# Designing a minibinder against aspartyl/glutamyl-tRNA(Asn/Gln) amidotransferase subunit B

The target, bacterial aspartyl/glutamyl-tRNA(Asn/Gln) amidotransferase subunit B, possibly a single domain of it: MLTASKELSEYFEAAVAAHKSPKAISNWVMGDVMRVANERAVESEPDFSDLPVSPQNLAGMVALIDDGTISGKIAKTIFDKMVETGDDARTIVEREGLIQVTDEGAIGSMIDDILAANPDKVEEFRAGKDKLLGFFVGQVMQASGGKANPQAVNKLLSEKLQG

The starting design, an 84-residue minibinder: PSVEEILRALEELVERFRENGGIQEYEEAAELLDIFVFSARGIEEDEETREDARRDVRMLIELYDDFPEIRRLLEEFQRRHLAQ

A model of the two together, with the target as the first chain:
């Protein structure tokens, strides 16, 4: 108990030392890192000193989230790949092309194309068929391969559909 | 379960995800599910809405296959209310 608590604190402090984002790192440690640690513990306390994801690698992944390179959904995928391979997050992102589209210009262009391709649905939406929001959001998510940030998509769609 | 019962369960899931603020994947999932629930409340009245929902559910199941709660509810919705 005390040893696991000390090792957990050391893991957390090392990750924060590598990237100063303590709230995000705490969430990852108490969630996904704890899950992995518990899965590896066989009839014993979790061992935070021998995890497949180092505190430095966790911090590196959180840094990519914080600077917008990857989304939270993509980060879950990357974390699992880090557990499987031992590679750092940037290596996995570059190898597998797992970059979130958050640029409002790029998302705006996708939206413009979708609205231009569906003029009847745009007319219906503006006449009051608010349920079509889901259709438009779905089209943007599909066009981006699931990589567009949903909050940005919703915001920009709402702005462009208002006129 | 009915359309309304599943949509209500999805709404409760959205609320739980938003209460866990600071985890961006949960916030992103909550946004998409919230929009889906809003848009799906007409599938019983409108075949276009039903067809749109069928496409959206297929995308959401694929996108969130690593979230058992999301996958389970959406697969149930698809099987019971969106089958062709």
């Amino acid at each position: 108990m005390l040893t696991a608590s000390k090792e957990l604190s050391e893991y957390f402090e090392a990750a924060v030392a590598a990237h100063k984002s303590p709230k995000a790192i705490s969430n990852w440690v108490m969630g996904d890192v704890m899950r992995v640690a518990n899965e590896r513990a066989v009839e014993s306390e979790p061992d935070f000193s021998d995890l497949p994801v180092s505190p430095q690698n966790l911090a590196g992944m959180v840094a990519l989230i914080d600077d917008g390179t990857i989304s939270g959904k993509i980060a879950k995928t990357i974390f699992d790949k880090m557990v499987e391979t031992g590679d750092d997050a940037r290596t996995i992102v570059e190898r597998e092309g797992l970059i979130q589209v958050t640029d409002e210009g790029a998302i705006g262009s996708m939206i413009d194309d979708i609205l231009a391709a569906n003029p009847d649905k745009v007319e219906e939406f503006r006449a009051g068929k608010d349920k079509l929001l889901g259709f438009f959001v779905g089209q943007v998510m599909q066009a981006s391969g699931g990589k567009a940030n949903p909050q940005a998509v919703n915001k920009l769609l709402s702005e462009k559909l208002q006129g | 379960p009915s359309v309304e019962e599943i949509l209500r369960a999805l709404e409760e899931l959205v609320e739980r995800f938003r209460e866990n603020g600071g985890i961006q994947e949960y916030e992103e999932a909550a946004e998409l599910l919230d929009i889906f629930v809003f848009s799906a409340r007409g599938i019983e009245e409108d075949e276009e809405t039903r067809e749109d929902a069928r496409r959206d559910v297929r995308m959401l199941i694929e996108l969130y296959d690593d979230f058992p709660e999301i996958r389970r509810l959406l697969e149930e919705f698809q099987r019971r209310h969106l089958a062709q």

The site is mostly helical. It includes a nonpolar patch (target Leu133, Phe135, Val137, Met141 and Pro150) and several lysines, among them Lys73, Lys121, Lys129 and Lys131. The binder meets it mainly with helices 2 and 3.

All structures and binding outcomes here come from computation, and none has been measured. Each round makes substitutions in the current lead, the best design so far, and is compared with it. Only improvements are carried forward.

## Round 1

What happens with I35K/L63N, in the binder's helices 2 and 3?

Result: The pair is predicted to weaken binding greatly. In the lead, Ile35 rests against target Leu133, Val137 and Asn154, while the backbone of Leu63 hydrogen-bonds to target Lys73. The variant has no reliable placement on the target. Burying a charge in a nonpolar patch is a plausible cause, though L63N may contribute.

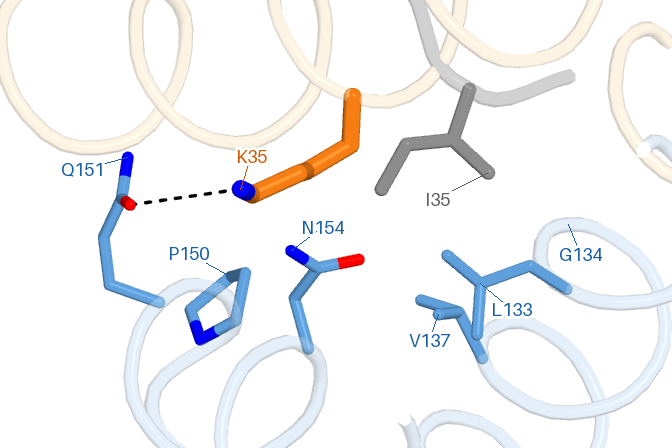
I35K near target Leu133, Val137 and Asn154, with the old side chain gray, the new one orange and target residues blue. These views use one predicted model apiece and draw its polar contacts as dashes; the text goes by what most predictions agree on, which may be fewer bonds.

## Round 2

How does F38Y, which adds a hydroxyl to a helix 2 ring, affect the complex?

Result: It is predicted to destabilize the complex. Tyr38 lies against target Asp130 and Lys131 just as Phe38 does, and binder Arg41 gains a backbone hydrogen bond to Lys131. These contacts do not explain the setback.

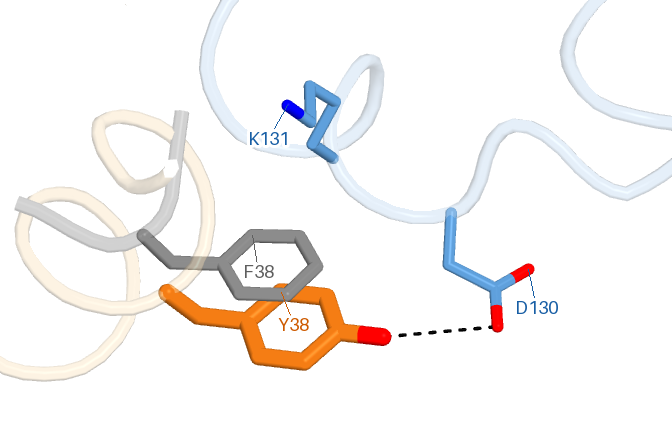
F38Y beside target Asp130 and Lys131.

## Round 3

What follows when E48Q removes a charge from helix 3?

Result: The substitution is predicted to diminish binding. Glu48 forms salt bridges with target Lys121 and Lys129, whereas neutral Gln48 only grazes them. Binder Glu28 also loses its hydrogen bond to target Gln100, while Arg41 gains a backbone one to Lys131. Attraction to the lysines apparently outweighs any repulsion from nearby target Glu124.

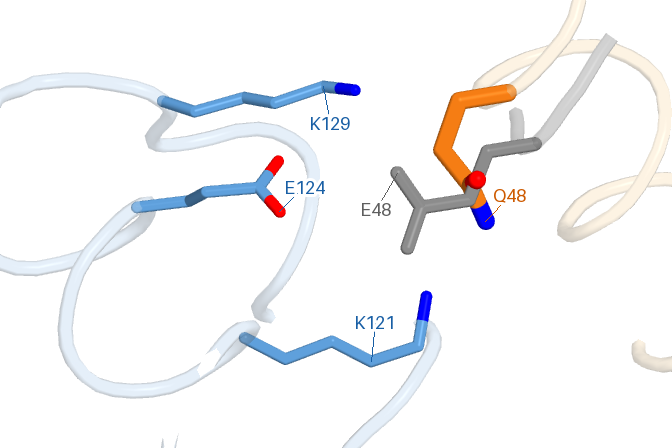
E48Q among target Lys121, Glu124 and Lys129.

## Round 4

What does V57A, a smaller side chain in helix 3, do?

Result: V57A is predicted to strengthen binding and joins the current lead. Neither residue keeps steady contact with the target, so the interface offers no explanation. Alanine favors helices more than valine does, which may help the binder hold its shape.

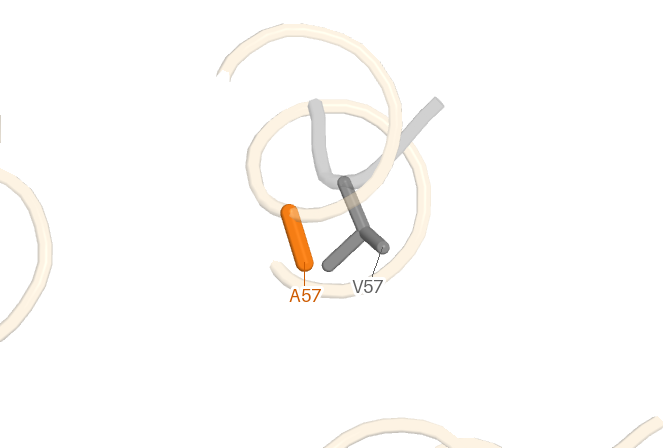
V57A, with no target residue close enough to draw.

## Round 5

How does the binder fare with I23L/E31Q, in helix 2 and the loop before it?

Result: Together they are predicted to weaken binding. Leu23 keeps the contact that Ile23 makes with target Asn27. Glu31 sits against target Pro150 and Gln151 and hydrogen-bonds to Asn154, but Gln31 scarcely reaches them. Binder Glu27 loses its backbone hydrogen bond to Gln151, although Phe38 gains contact with Lys131. Looser packing at position 31 may be responsible, but neither substitution is tested alone.

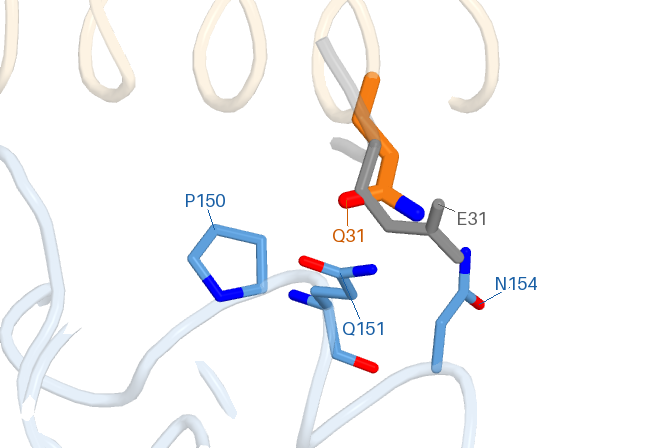
E31Q beside target Pro150, Gln151 and Asn154.

## Round 6

What comes of E28L/E48D/L63R, spread across helices 2 and 3?

Result: This set is predicted to destabilize the complex severely. In the lead, Glu28 touches target Ser71 and Pro150 and hydrogen-bonds to Gln100 and the Gly72 backbone. Leucine cannot make those side-chain bonds, Asp48 has less reach toward target Lys121 and Lys129, and Arg63 brings positive charge near target Lys73. Any of these could matter, and no dependable bound structure emerges to distinguish them.

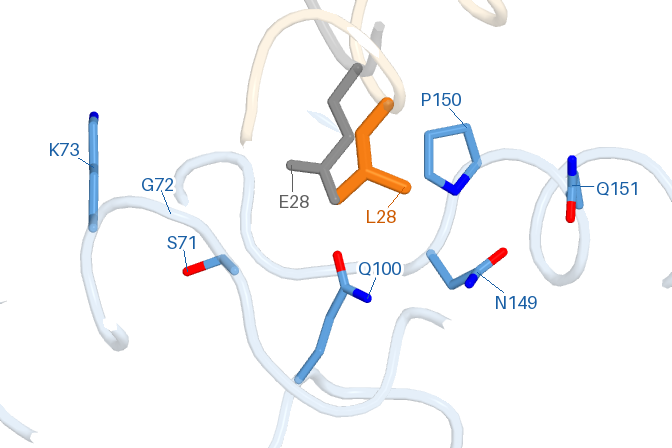
E28L near target Ser71, Gly72, Gln100 and Pro150.

## Round 7

What is the effect of D52E, which lengthens an acid in helix 3?

Result: It is predicted to diminish binding sharply. Asp52 forms a salt bridge with target Lys121 and leans on Phe135. Glu52 keeps the Phe135 contact but loses the bridge. The charge is unchanged, so the extra methylene probably puts the carboxylate out of position.

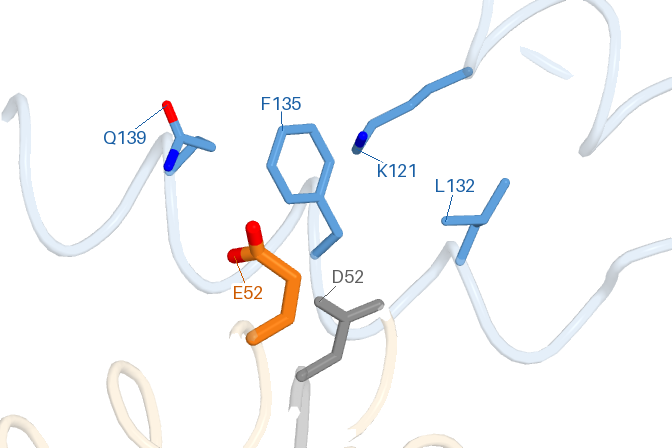
D52E beside target Lys121 and Phe135.

## Round 8

How does the interface respond to I35S/F38H/D56N, in helices 2 and 3?

Result: The combination is predicted to weaken binding greatly. Ser35 gives up isoleucine's packing against target Leu133, Val137 and Asn154. His38 loses phenylalanine's contact with target Asp130 and only brushes Lys131. Binder Ser39 also loses its hydrogen bonds to the Lys131 and Gly134 backbone.

Asn56 gains a hydrogen bond to the backbone of Gly134, which Asp56 hardly touches, and binder Glu28, Glu31 and Thr49 pick up contacts. These gains seem unable to replace the lost nonpolar packing and Ser39 bonds.

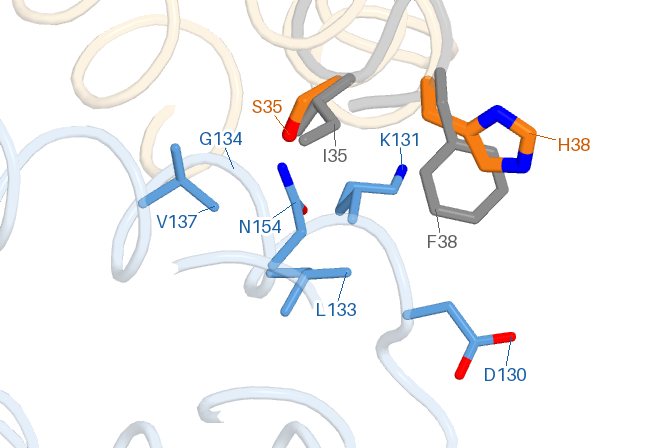
I35S/F38H near target Asp130, Lys131, Leu133 and Val137.

## Round 9

What do Q24E/E31V/F67I, in helix 2 and the loop after helix 3, do together?

Result: They are predicted to boost binding, and all three enter the current lead. Gln24 lies against target Ile65 and Gly72. Glu24 keeps the Ile65 contact and hydrogen-bonds to target Trp28, despite approaching the like charge of target Asp66. Val31 gives up the hydrogen bond to Asn154 but stays against Pro150 and Gln151. Position 67 has no steady target contact either way.

Elsewhere, binder Glu28 gains a hydrogen bond to the backbone of target Lys73, and Glu27 loses its bond to Gln151. Comparison with Round 5 suggests that packing matters more than charge at position 31, though no single substitution can be credited.

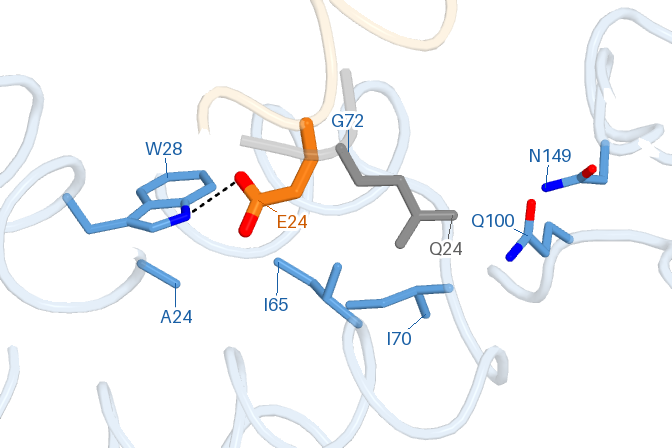
Q24E near target Trp28, Ile65 and Gly72.

## Round 10

What happens with E62D/P68D/Q78Y, in helices 3 and 4?

Result: These substitutions are predicted to destabilize the complex severely, leaving no trustworthy binding arrangement. None of the original residues steadily touches the target, so contacts do not explain this. The binder's fold may suffer, since aspartate is a poorer helix former than glutamate and Pro68 may help start helix 4.

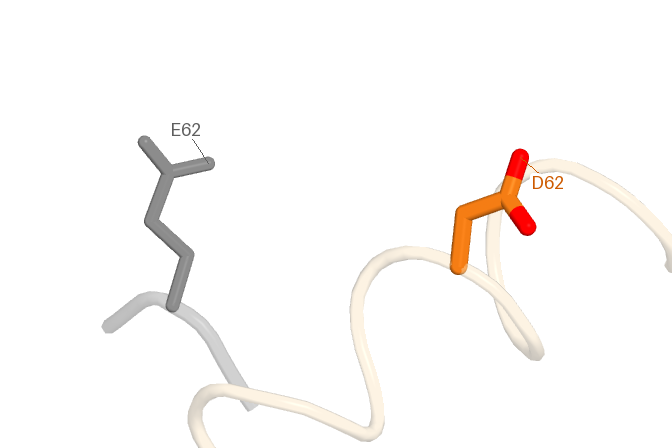
E62D laid onto the earlier design's pose, with no target residue close enough to draw.

## Round 11

How does E28D/T49I, in helices 2 and 3, change the picture?

Result: The pair is predicted to stabilize the complex and is carried into the current lead. Thr49 only skims target Lys129, while Ile49 nestles against Lys129, Lys131 and Leu132. Lysine has a long hydrocarbon stem, which can suit a nonpolar neighbor.

Asp28 keeps target Pro150 but loses the Ser71 contact and the hydrogen bonds to the Gly72 and Lys73 backbone. Binder Glu24 loses its bond to target Trp28, so those bonds appear dispensable. The new packing at position 49 is the likelier source of the gain, but it is not tested separately.

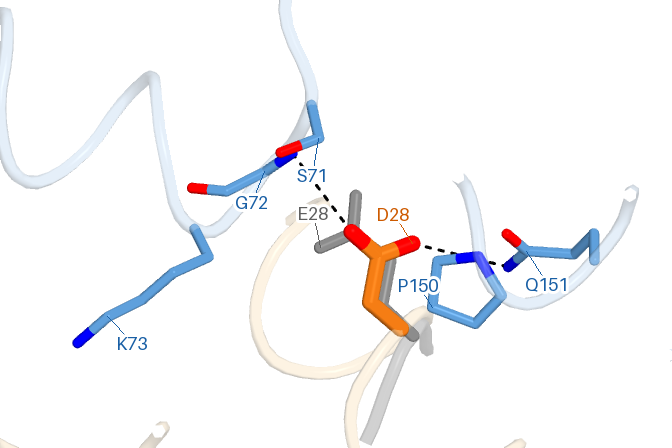
E28D near target Ser71, Gly72, Lys73 and Pro150.

## Round 12

What is the effect of E47P/E62D, both in helix 3?

Result: They are predicted to diminish binding greatly. Neither glutamate has steady target contact, and the variant finds no reliable placement, so contacts give no answer. Proline may distort the helix. E62D, shared with Round 10, is also suspect but is never tried alone.

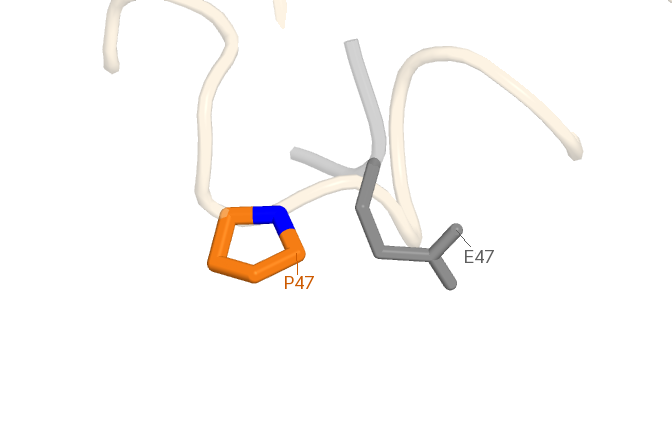
E47P laid onto the earlier design's pose, with no target residue close enough to draw.

## Round 13

What does E27L, a nonpolar replacement in helix 2, do?

Result: On its own, it is predicted to weaken binding drastically. Glu27 makes only glancing contact with target Gln151, yet the leucine variant yields no convincing bound structure. That contact does not account for so large an effect. Removing an acid near a lysine-rich surface may play a part.

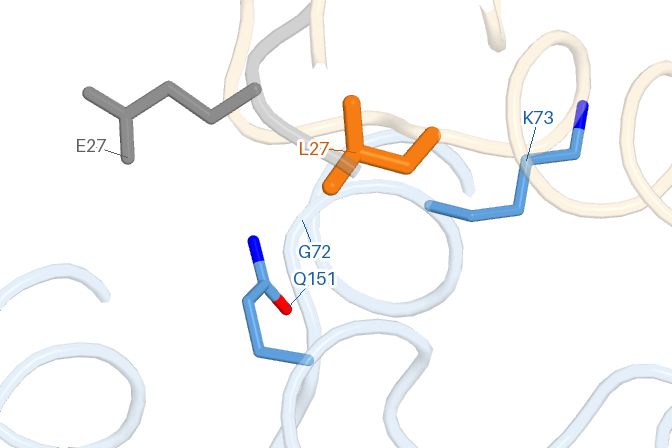
E27L laid onto the earlier design's pose, near target Gly72, Lys73 and Gln151.

## Round 14

How does the binder fare with S39A/M59D/D65L, in helices 2 and 3 and the following loop?

Result: The set is predicted to destabilize the complex severely, with no dependable placement. Alanine lacks the hydroxyl that lets Ser39 bond to the backbone of target Lys131 and Gly134. Asp59 puts a charge where Met59 meets target Met141, and leucine cannot reproduce the salt bridge from Asp65 to target Lys73. Each is a plausible cause.

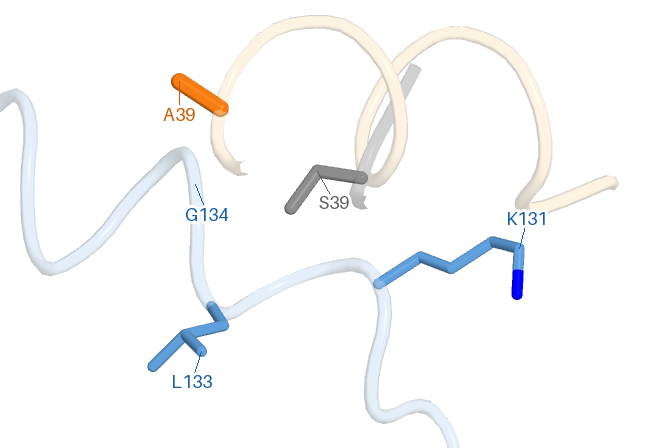
S39A laid onto the earlier design's pose, beside target Lys131, Leu133 and Gly134.

## Round 15

What follows from L32F, a larger side chain in helix 2?

Result: L32F is predicted to diminish binding. Leu32 fits against target Met141 and Pro150, whereas Phe32 trades Pro150 for Val137. Binder Met59 gains contact with target Gln142, but binder Glu25 and Asp66 lose their respective packing and salt bridge with target Lys73. The ring may shift the binder enough to loosen that edge.

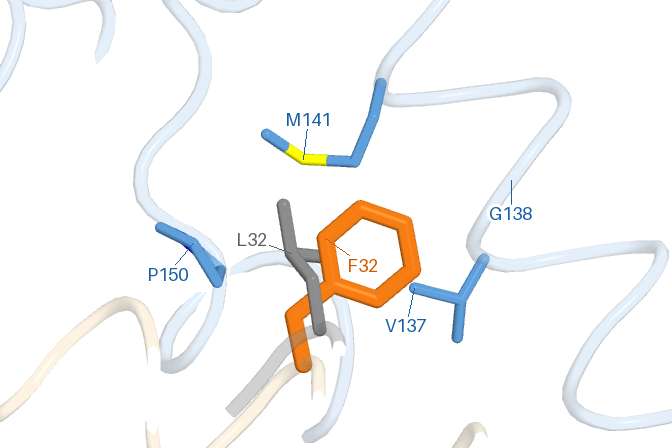
L32F among target Val137, Met141 and Pro150.

## Round 16

What comes of S39K/E48V/D52N, in helices 2 and 3?

Result: The trio is predicted to weaken binding greatly, and no credible bound structure emerges. Lys39 puts a long, positive side chain where serine bonds to the target backbone at Lys131 and Gly134. Val48 and Asn52 remove the charges that pair with target Lys121 and, for position 48, Lys129. Rounds 3 and 7 suggest that losing those bridges is costly in itself.

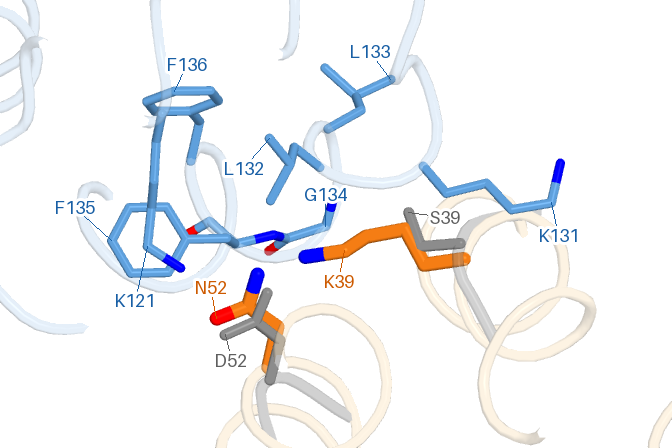
S39K/D52N laid onto the earlier design's pose, near target Lys121, Lys131, Gly134 and Phe135.

## Round 17

What happens with D28M/E48L/Y64W, in helices 2 and 3 and the following loop?

Result: This combination is predicted to diminish binding sharply, leaving its placement uncertain. Larger side chains replace Asp28 against target Pro150 and Tyr64 against target Lys73. Leu48 cannot form salt bridges with target Lys121 and Lys129, which probably contributes, given Round 3.

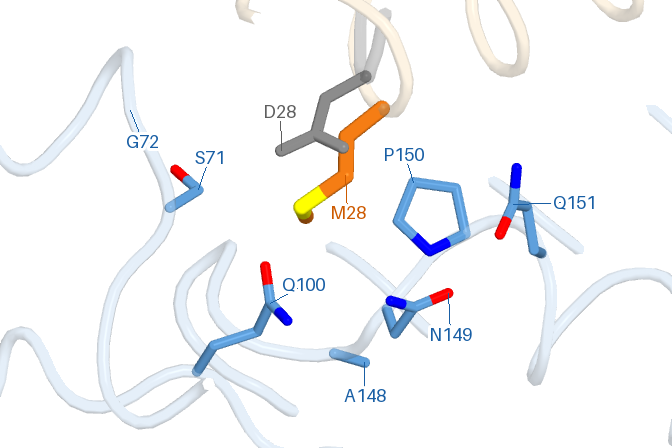
D28M near target Ser71, Gly72 and Pro150.

## The best design

The lead from Round 11 is the best overall. It carries Q24E/E28D/E31V/T49I/V57A/F67I, has a confidently modelled interface, and is predicted to strengthen binding greatly relative to the start.

Its sequence: PSVEEILRALEELVERFRENGGIEEYEDAAVLLDIFVFSARGIEEDEEIREDARRDARMLIELYDDIPEIRRLLEEFQRRHLAQ

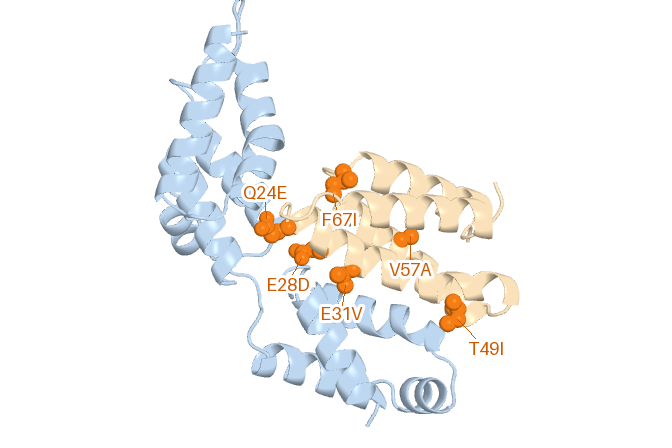
The whole final complex, with the target pale blue, the binder pale orange and side chains that differ from the start as orange spheres.

## What this target wants from a binder

The predictions favor a nonpolar center with well-fitted side chains: binder Ile35 against target Leu133 and Val137, Leu32 against Met141 and Pro150, and Met59 against Met141. Binder Phe38 is preferred to tyrosine beside target Asp130 and Lys131, and small, polar Ser39 reaches the target backbone. Binder Val31, against target Pro150, and Ile49, against Lys129, Lys131 and Leu132, extend the packing, although each arrives with other substitutions.

Around that center, the predictions favor acids facing the target's lysines. Binder Glu48 pairs with Lys121 and Lys129, and Asp52, where length matters, with Lys121. Binder Asp46 pairs with Lys129, and Asp65 and Asp66 with Lys73, though these are not tested individually. Glu27 and Ala57 are also favored despite little or no target contact.

The predictions argue against neutralizing Glu48, lengthening Asp52, enlarging Leu32 to phenylalanine or replacing Glu27 with leucine. On evidence from combined substitutions only, they also disfavor polar or charged residues at positions 35 and 59, replacing Ser39, and putting proline at 47 or aspartate at 62 in helix 3.